The target is a bacterial ferredoxin.

Target sequence: MTNMTHAHSHPDTCFTCAEACERCVTACLEMGDQDSKHHDLTLCIQLCRDCADICTLCGRLDARGSQFSKQFMQLCADVCEACATECEKHADHHAHCKACAEACRRCAEECRQMAN

Starting nanobody, numbered sequentially along the chain: QVQLVETGGGLVQAGGSLRLSCAASGNISNVLFMGWFRQAPGKQRELVAAILRFSLEIYADSVKGRFTISRDNTKGSVYLQMNSLKPEDTAVYYCAAVILEEGGEIEQYWGRGTQVTVSS

The predicted pose of the binder on its target:
């Protein structure tokens, strides 16, 4: 099995997603101070924090060649999909949520492909 | 060091219910994840349900609506309520935890597993 390498690695996709999630958390907290009564961002913040944690773990396990990387890729894909779905609800008004959702969708797709 | 001990497995008829418990002991001060994986004979270990630090609950599609995960943060215990059990739920169920330890190391811990057998 000699897969020619891609221009990027899967750990990079995971870490990029984690970064997008962290930026989204920060942006949501700043907007929540001014807009919370009409734009409840609590769930978005919680999901982005969970997603950032799991994507960081997934990238580290994959880079290490951990025997558990496929199991945690399953989790990572599901968490990223949940996070993306919530962020998309806010994407029209929150650029960081749009960017986070896009990064999460890509990460979930890669994790599902690699978990198989 | 963290130790996970699963209890609550057994034999049950299709349509029945079981409740799995996972008791965690040791240094559990910074848990990122707790959850359940299962492995049927000849199959890859697969995620069943997980609960994350900020209470996001994740379920495999095959168990949504039938299984419920919950956590007692005070005890570091996690539970899996399994309702409407089907023969395809037959597997060894493993508790897993992921902990951020001193020095920034992320460690995974696994229980020994508990057998769940669902007869038709």
């Amino acid at each position: 099995m000699t897969n020619m390498t891609h221009a990027h690695s899967h750990p990079d996709t995971c870490f990029t997603c984690a970064e997008a999630c962290e930026r989204c958390v920060t942006a949501c907290l700043e907007m929540g101070d001014q807009d919370s009564k009409h734009h409840d961002l609590t769930l978005c913040i919680q999901l982005c924090r969970d997603c950032a944690d799991i994507c960081t773990l997934c990238g580290r396990l994959d880079a290490r060649g951990s025997q558990f990387s496929k199991q945690f890729m399953q989790l990572c894909a599901d968490v990223c999909e949940a996070c993306a779905t919530e962020c998309e609800k806010h994407a029209d008004h929150h650029a960081h949520c749009k960017a986070c959702a896009e990064a999460c969708r890509r990460c979930a797709e890669e994790c599902r492909q690699m978990a198989n | 060091q963290v130790q996970l001990v699963e209890t609550g497995g057994g034999l049950v008829q299709a349509g029945g219910s079981l409740r799995l418990s996972c008791a965690a002991s040791g240094n559990i001060s910074n848990v990122l994840f707790m959850g359940w994986f299962r492995q049927a004979p000849g199959k890859q270990r697969e995620l069943v349900a997980a609960i994350l630090r900020f209470s996001l609950e994740i379920y495999a599609d095959s168990v949504k609506g039938r299984f419920t995960i919950s956590r007692d943060n005070t005890k570091g215990s996690v539970y899996l309520q399994m309702n409407s059990l089907k023969p395809e739920d037959t597997a060894v169920y493993y508790c897993a935890a992921v902990i951020l330890e001193e020095g920034g190391e992320i460690e995974q811990y696994w229980g020994r597993g508990t057998q769940v057998t669902v007869s038709s």

All structures and effects on binding described here were computed, and none was measured.

The first round introduced S55G/I106V into the nanobody. S55 in CDR2 had no steady contact, while I106 in CDR3 grazed the target's L57 and R60. The variant was predicted to preserve affinity, and the starting design stayed. G55 made no steady contact either, and V106 packed on target L57, suggesting that a smaller branched side chain sufficed there.

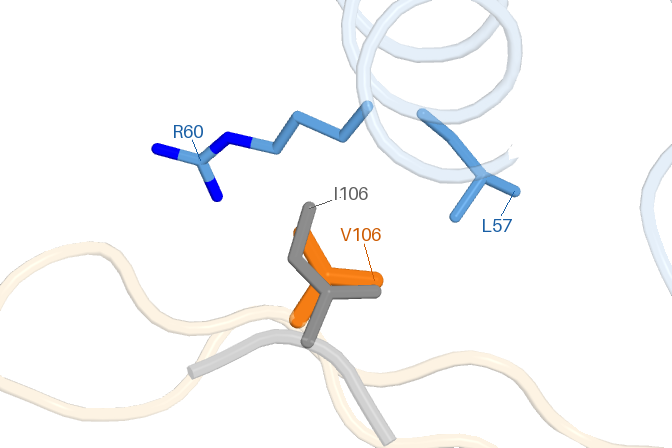
I106V beside target L57 and R60, with the old side chain gray, the new one orange and target residues blue. Throughout, dashed lines are the polar contacts of just the one model drawn; the text follows the consensus of the predictions, so the two can differ.

In F33R/I106R, arginine replaced both I106 and CDR1's F33, which had rested on target F72 and L75. Predicted binding was greatly diminished. No reliable pose emerged, so the new contacts were unknown, but placing charges against greasy surfaces, one near the target's positive R60, was probably costly.

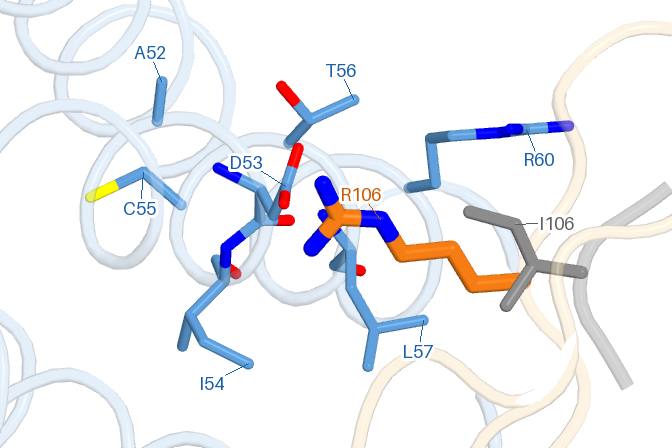
I106R laid onto the earlier design's pose, near target D53, L57 and R60.

The next round tried L52N/S55Y/Y59R in CDR2. L52 had packed against target D50, I54 and V79, whereas S55 and Y59 had no steady partners. Relative to the starting design, the swaps were predicted to strongly disfavor complex formation. The complex could not be modelled with confidence. Losing leucine's hydrophobic packing was one plausible cause among the three changes.

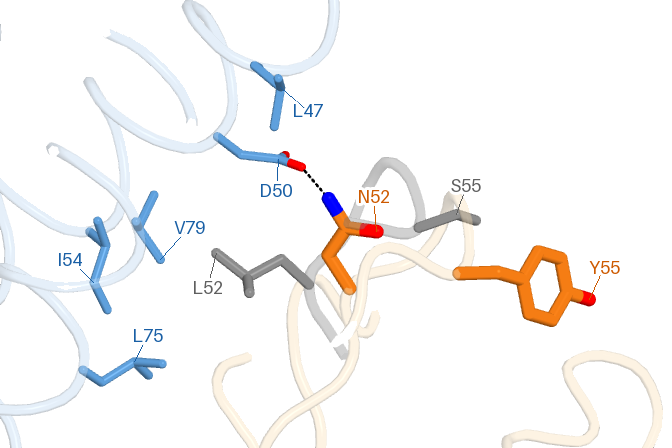
L52N and S55Y near target D50, I54 and V79.

G104I/E105D altered CDR3, where G104 had no steady contact and E105 just reached target R60. The variant was scored as affinity-preserving in the prediction and was not retained. I104 brushed R60, D105 lacked a steady partner, and the binder's R53 gained a salt bridge to target D53. This stretch of loop appeared only loosely engaged.

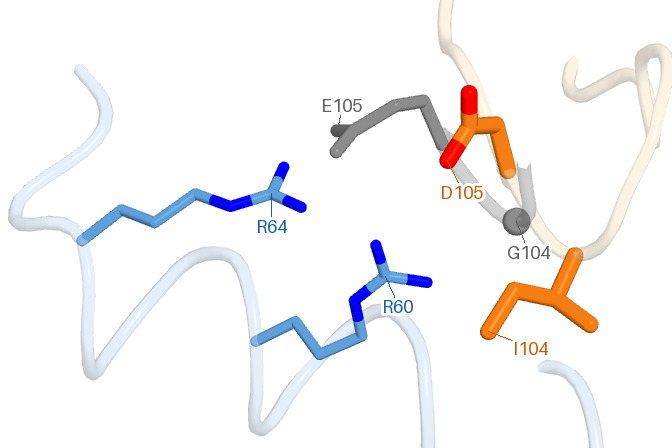
G104I and E105D near target R60 and R64.

L52R/Q108M replaced the leucine lying on target D50, I54 and V79, together with a CDR3 glutamine lying on target F72. Modelled binding fell sharply, and no dependable pose was found. Although arginine might have paired with D50, its charge probably suited I54 and V79 poorly. The methionine's share could not be separated.

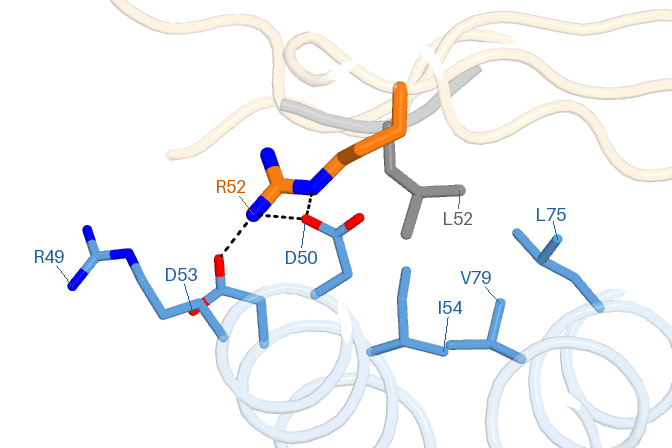
L52R near target D50, I54 and V79.

F33L/I58Y/G104K changed all three CDRs. F33 had contacted target F72 and L75, I58 had contacted target L75 and D78, and G104 had no steady partner. The swaps were predicted to strongly favor complex formation, and this became the best design so far. L33 lightly touched target I54, L57, F72 and L75, Y58 extended its packing to Q74, and K104 made a backbone hydrogen bond with R60. The binder's L32 also reached target I54, and its framework contacts shifted. A smaller residue at 33 may have let the surfaces settle together, though no swap was tested alone.

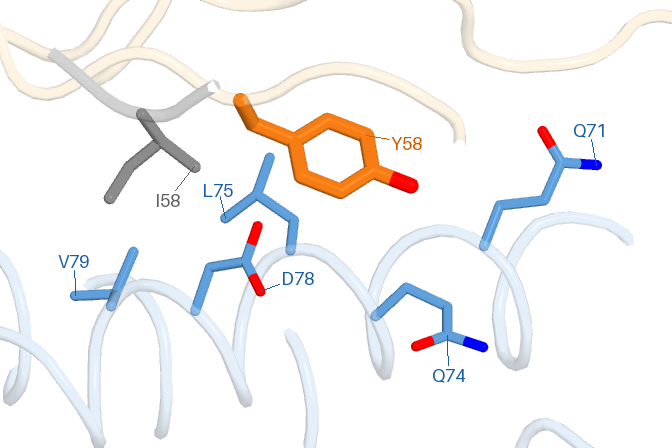
I58Y beside target Q74, L75 and D78.

On this new background came Y58P/I106F/Q108I. Y58 had packed on target Q74, L75 and D78, and I106 on L57 and R60, while Q108 now had no steady contact. The variant was classed as affinity-lowering in the prediction. P58 lost target Q74, F106 traded R60 for D53, and I108 reached L61 and F72. Proline may have strained CDR2, and some framework contacts also disappeared.

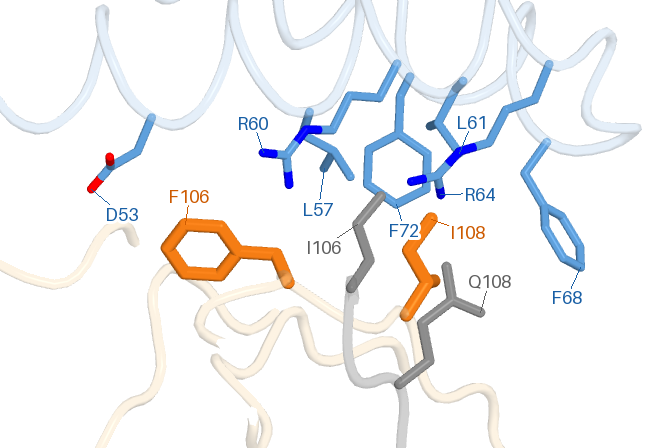
I106F and Q108I near target D53, L57, L61 and F72.

L33F/I106V restored phenylalanine where L33 had lightly touched target I54, L57, F72 and L75, and shortened the isoleucine on target L57 and R60. Predicted binding was much diminished. F33 packed on F72 and L75, and V106 kept both partners, but the binder's F37 and L47 lost packing on target F68 and Q71, respectively. Since I106V had been tolerated earlier, the bulkier residue at 33 was the likelier cause.

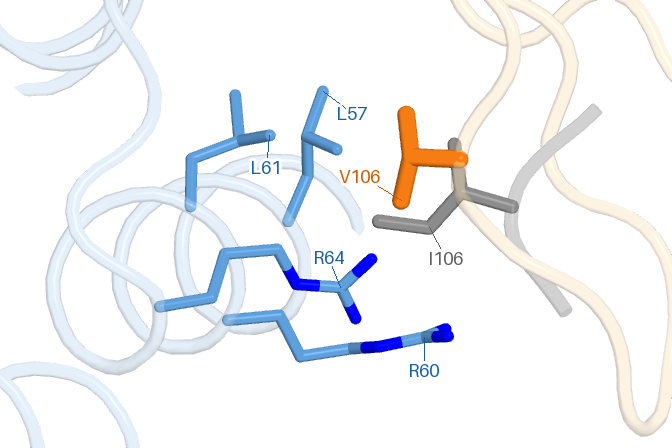
I106V beside target L57 and R60.

F54Y/L56F enlarged two CDR2 residues. F54 had lain on target Q46, R49 and D50, with a backbone hydrogen bond to D50, and L56 on target V79 and A82. The pair was predicted to favor complex formation and was carried forward. Y54 kept the same contacts. F56 spread across target L47, D50, L75, D78, V79 and A82, and both its backbone and that of binder R53 bonded to D50. The broad ring plausibly filled this patch better, although tyrosine's contribution was not isolated.

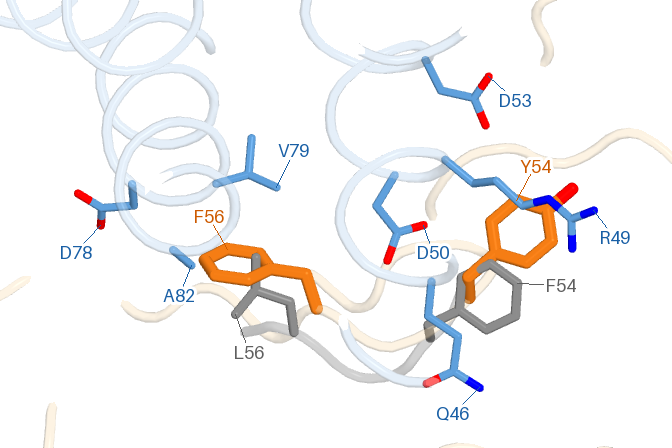
F54Y and L56F among target Q46, R49, D50, V79 and A82.

L32F/S55L/F56L replaced that ring, along with L32, which touched target D53, and S55, which touched target Q46 and bonded through its backbone to D50. The variant was predicted to lower affinity substantially. F32 added target I54 and L57, but L55 only grazed D50, and L56 retained just L47, D50 and V79. Binder positions 53, 55 and 56 all lost their backbone bonds to D50, suggesting a loosened CDR2.

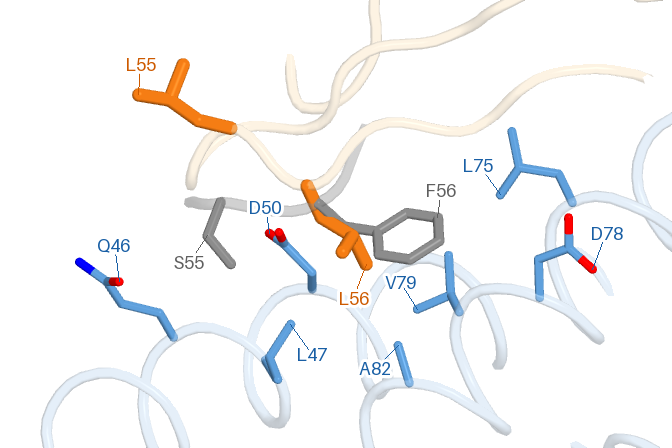
S55L and F56L near target L47, D50 and V79.

In Y58N/I106L, the outgoing tyrosine had covered target Q74, L75 and D78, and the isoleucine L57, R60 and L61. Computed binding was greatly reduced. N58 hydrogen-bonded to D78 but lost Q74, while L106 held only L57. The new polar bond apparently could not make up for thinner packing at the two sites.

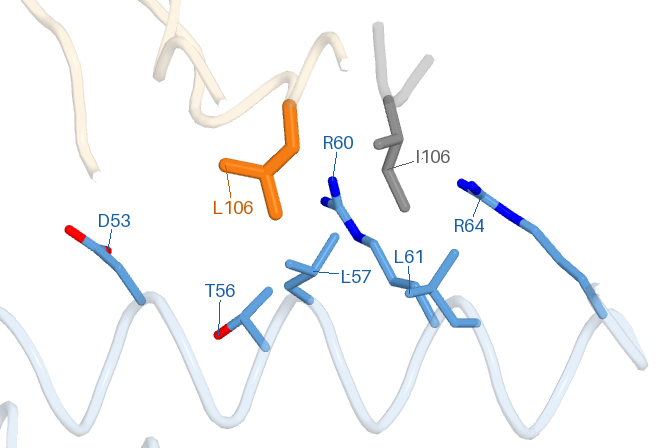
I106L near target L57, R60 and L61.

R53S/F56N put small polar residues into CDR2. Both old residues had bonded to target D50 through their backbones, and F56 had also covered the patch around target L75, V79 and A82. Relative to the best design so far, the swaps were predicted to strongly disfavor the complex. S53 merely brushed target D50 and D53. N56 bonded to D50 and packed on target L47 but left the rest of the patch, probably forfeiting hydrophobic burial.

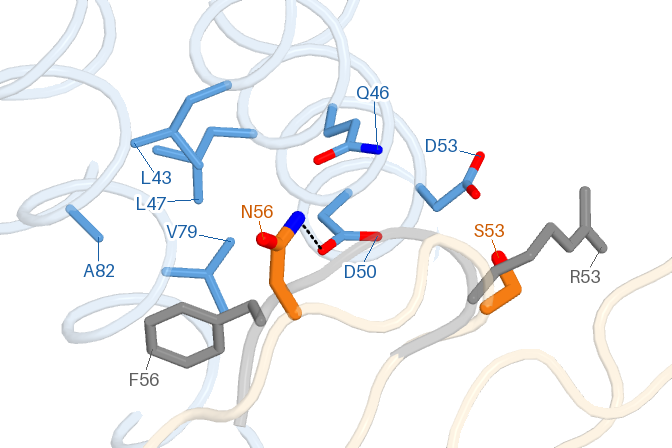
R53S and F56N near target L47, D50 and D53.

R53K/S55G/Q108F came next. R53 and S55 had made backbone bonds to target D50, S55 had also touched Q46, and Q108 had rested on target F68. The variant was predicted to enhance affinity and became the best design so far. K53 and G55 kept the D50 bonds, while F108 packed among target L61, F68 and F72, and binder F37 regained F68. An aromatic ring would suit that hydrophobic cluster, though the gain belonged to the three swaps together.

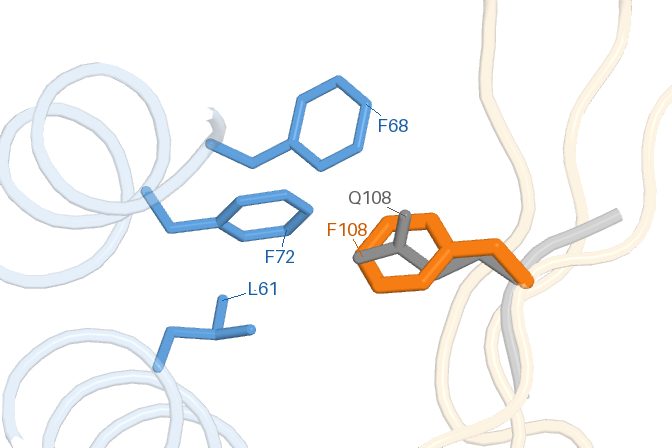
Q108F beside target L61, F68 and F72.

E101D/E105N/I106V revisited CDR3. E101 had skimmed target R60, E105 had formed a salt bridge with R64, and I106 had packed on L57, R60 and L61. Predicted binding was preserved, and the swaps were not kept. D101 had no steady contact, N105 only grazed R60 and R64, and V106 retained all three partners. The salt bridge seemed dispensable, perhaps because it was exposed to water.

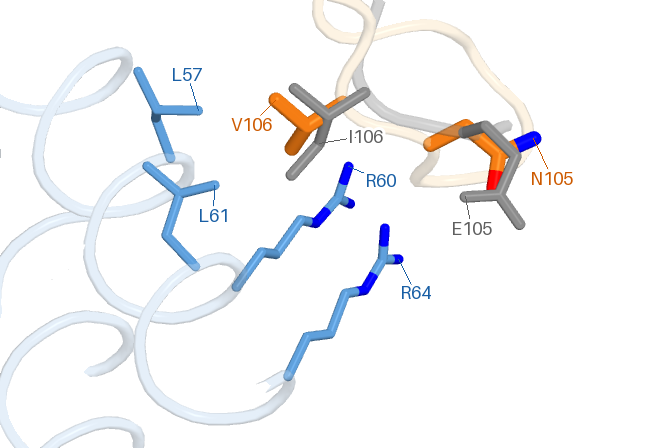
E105N and I106V near target L57, R60, L61 and R64.

In Y54T/L100Y/E101D, Y54 had covered target Q46, R49 and D50, CDR3's L100 had packed on target T56, L57 and R60, and E101 had skimmed R60. The combination was predicted to disfavor complex formation. T54 made hydrogen bonds to Q46 and D50, yet binder positions 53, 55 and 56 lost their backbone bonds to D50. Y100 touched the target only lightly, and D101 had no steady partner. Either a disturbed CDR2 or looser packing at 100 could have been responsible.

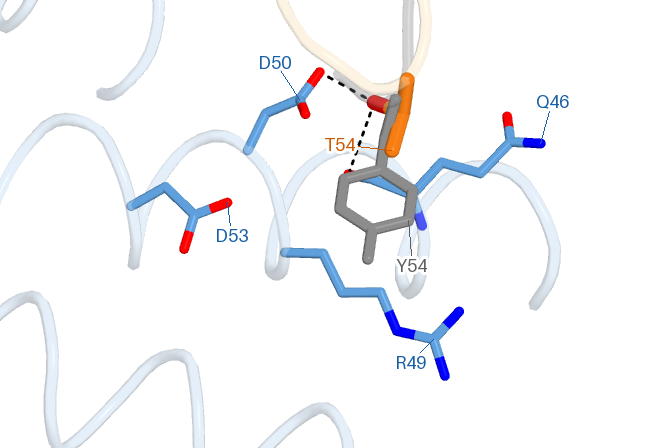
Y54T near target Q46, R49 and D50.

L33W/L52A/F56M changed three hydrophobic residues. L33 had touched target F72, L52 had packed on D50, I54 and L75, and F56 on D50, L75, D78, V79 and A82. The variant was predicted to be strongly affinity-lowering. W33 added target I54 and L75, but A52 kept only D50, and M56 gave up L75 and D78 while gaining target L47. Crowding at 33 and underfilling in CDR2 were both plausible causes.

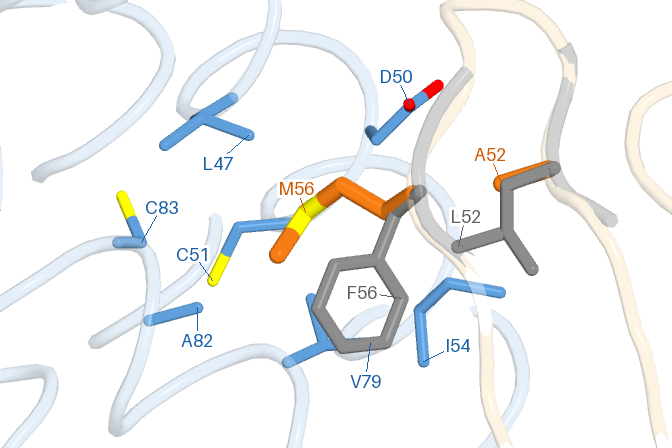
L52A and F56M near target D50, I54, V79 and A82.

G55F/Y58L exchanged a glycine whose backbone bonded to target D50 and the tyrosine on target Q74, L75 and D78. Modelled binding was essentially unchanged, so the best design so far stood. F55 kept the bond and reached target L43 and L47, while L58 packed on L75 and V79. Both positions may have been permissive, or a gain at one may have offset a loss at the other.

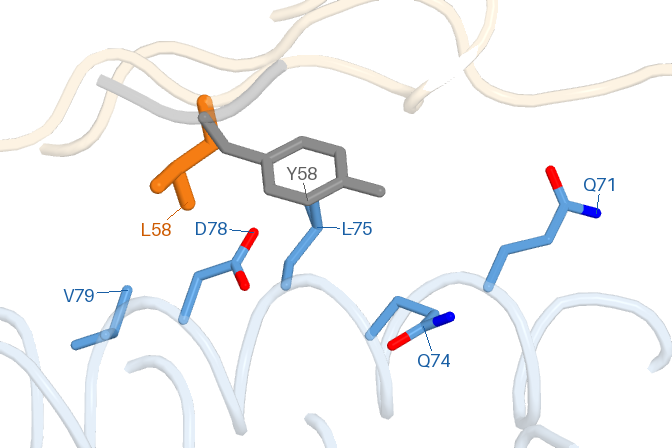
Y58L near target Q74, L75, D78 and V79.

L32I/I106V made conservative swaps where L32 had touched target D53 and L57, and I106 had touched L57, R60 and L61. The pair was predicted to leave complex formation about the same and was not adopted. I32 kept both partners, V106 lost L61, and binder L33 slipped off target F72. Similar aliphatic side chains seemed adequate at both sites.

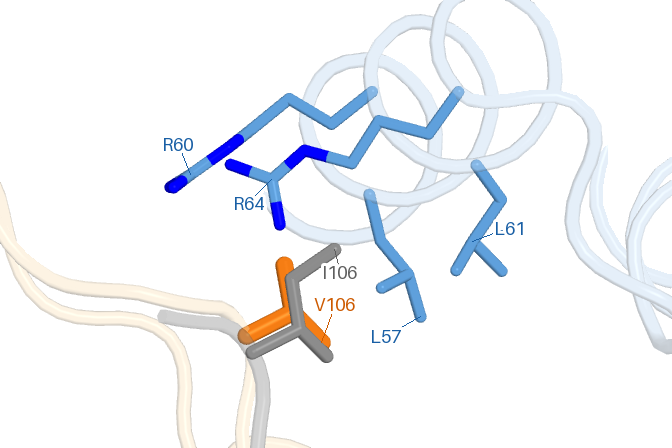
I106V near target L57, R60 and L61.

The best design overall was therefore the one reached with R53K/S55G/Q108F. It carried F33L/R53K/F54Y/S55G/L56F/I58Y/G104K/Q108F and was predicted to bind far better than the starting nanobody, with a confidently modelled interface.

Final sequence: QVQLVETGGGLVQAGGSLRLSCAASGNISNVLLMGWFRQAPGKQRELVAAILKYGFEYYADSVKGRFTISRDNTKGSVYLQMNSLKPEDTAVYYCAAVILEEGKEIEFYWGRGTQVTVSS

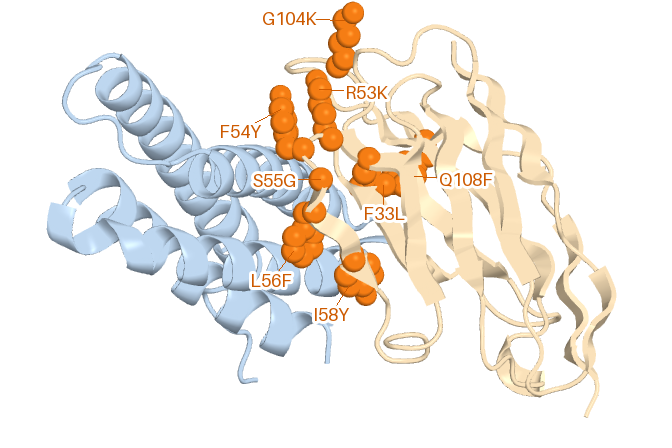
The whole final complex, with the target pale blue, the binder pale orange and side chains that differ from the start as orange spheres.

Taken together, the predictions favored a binder that covered the hydrophobic face of the target's helices and anchored its CDR2 backbone, at positions 53 to 56, on target D50. Within that loop they favored leucine at 52 against target I54 and L75, an aromatic residue at 54 over Q46 and R49, and phenylalanine at 56 across L75, V79 and A82. Position 58 accommodated tyrosine or leucine near target L75, and position 55 accepted residues as different as glycine and phenylalanine.

Elsewhere, the favored binder had a modest leucine at 33, leucine at 100 and isoleucine or valine at 106 against target L57 and R60, and phenylalanine at 108 among target L61, F68 and F72, supported by framework F37 and W110. The acidic residues at binder positions 101 and 105 appeared to matter little.

The predictions disfavored designs with arginine at 33, 52 or 106, a return to large rings at 33, small or polar replacements at 52 and 56, and proline or asparagine at 58, although each was tested only alongside other swaps. In these models, new side-chain hydrogen bonds did not rescue designs that had lost hydrophobic packing or backbone bonds to target D50.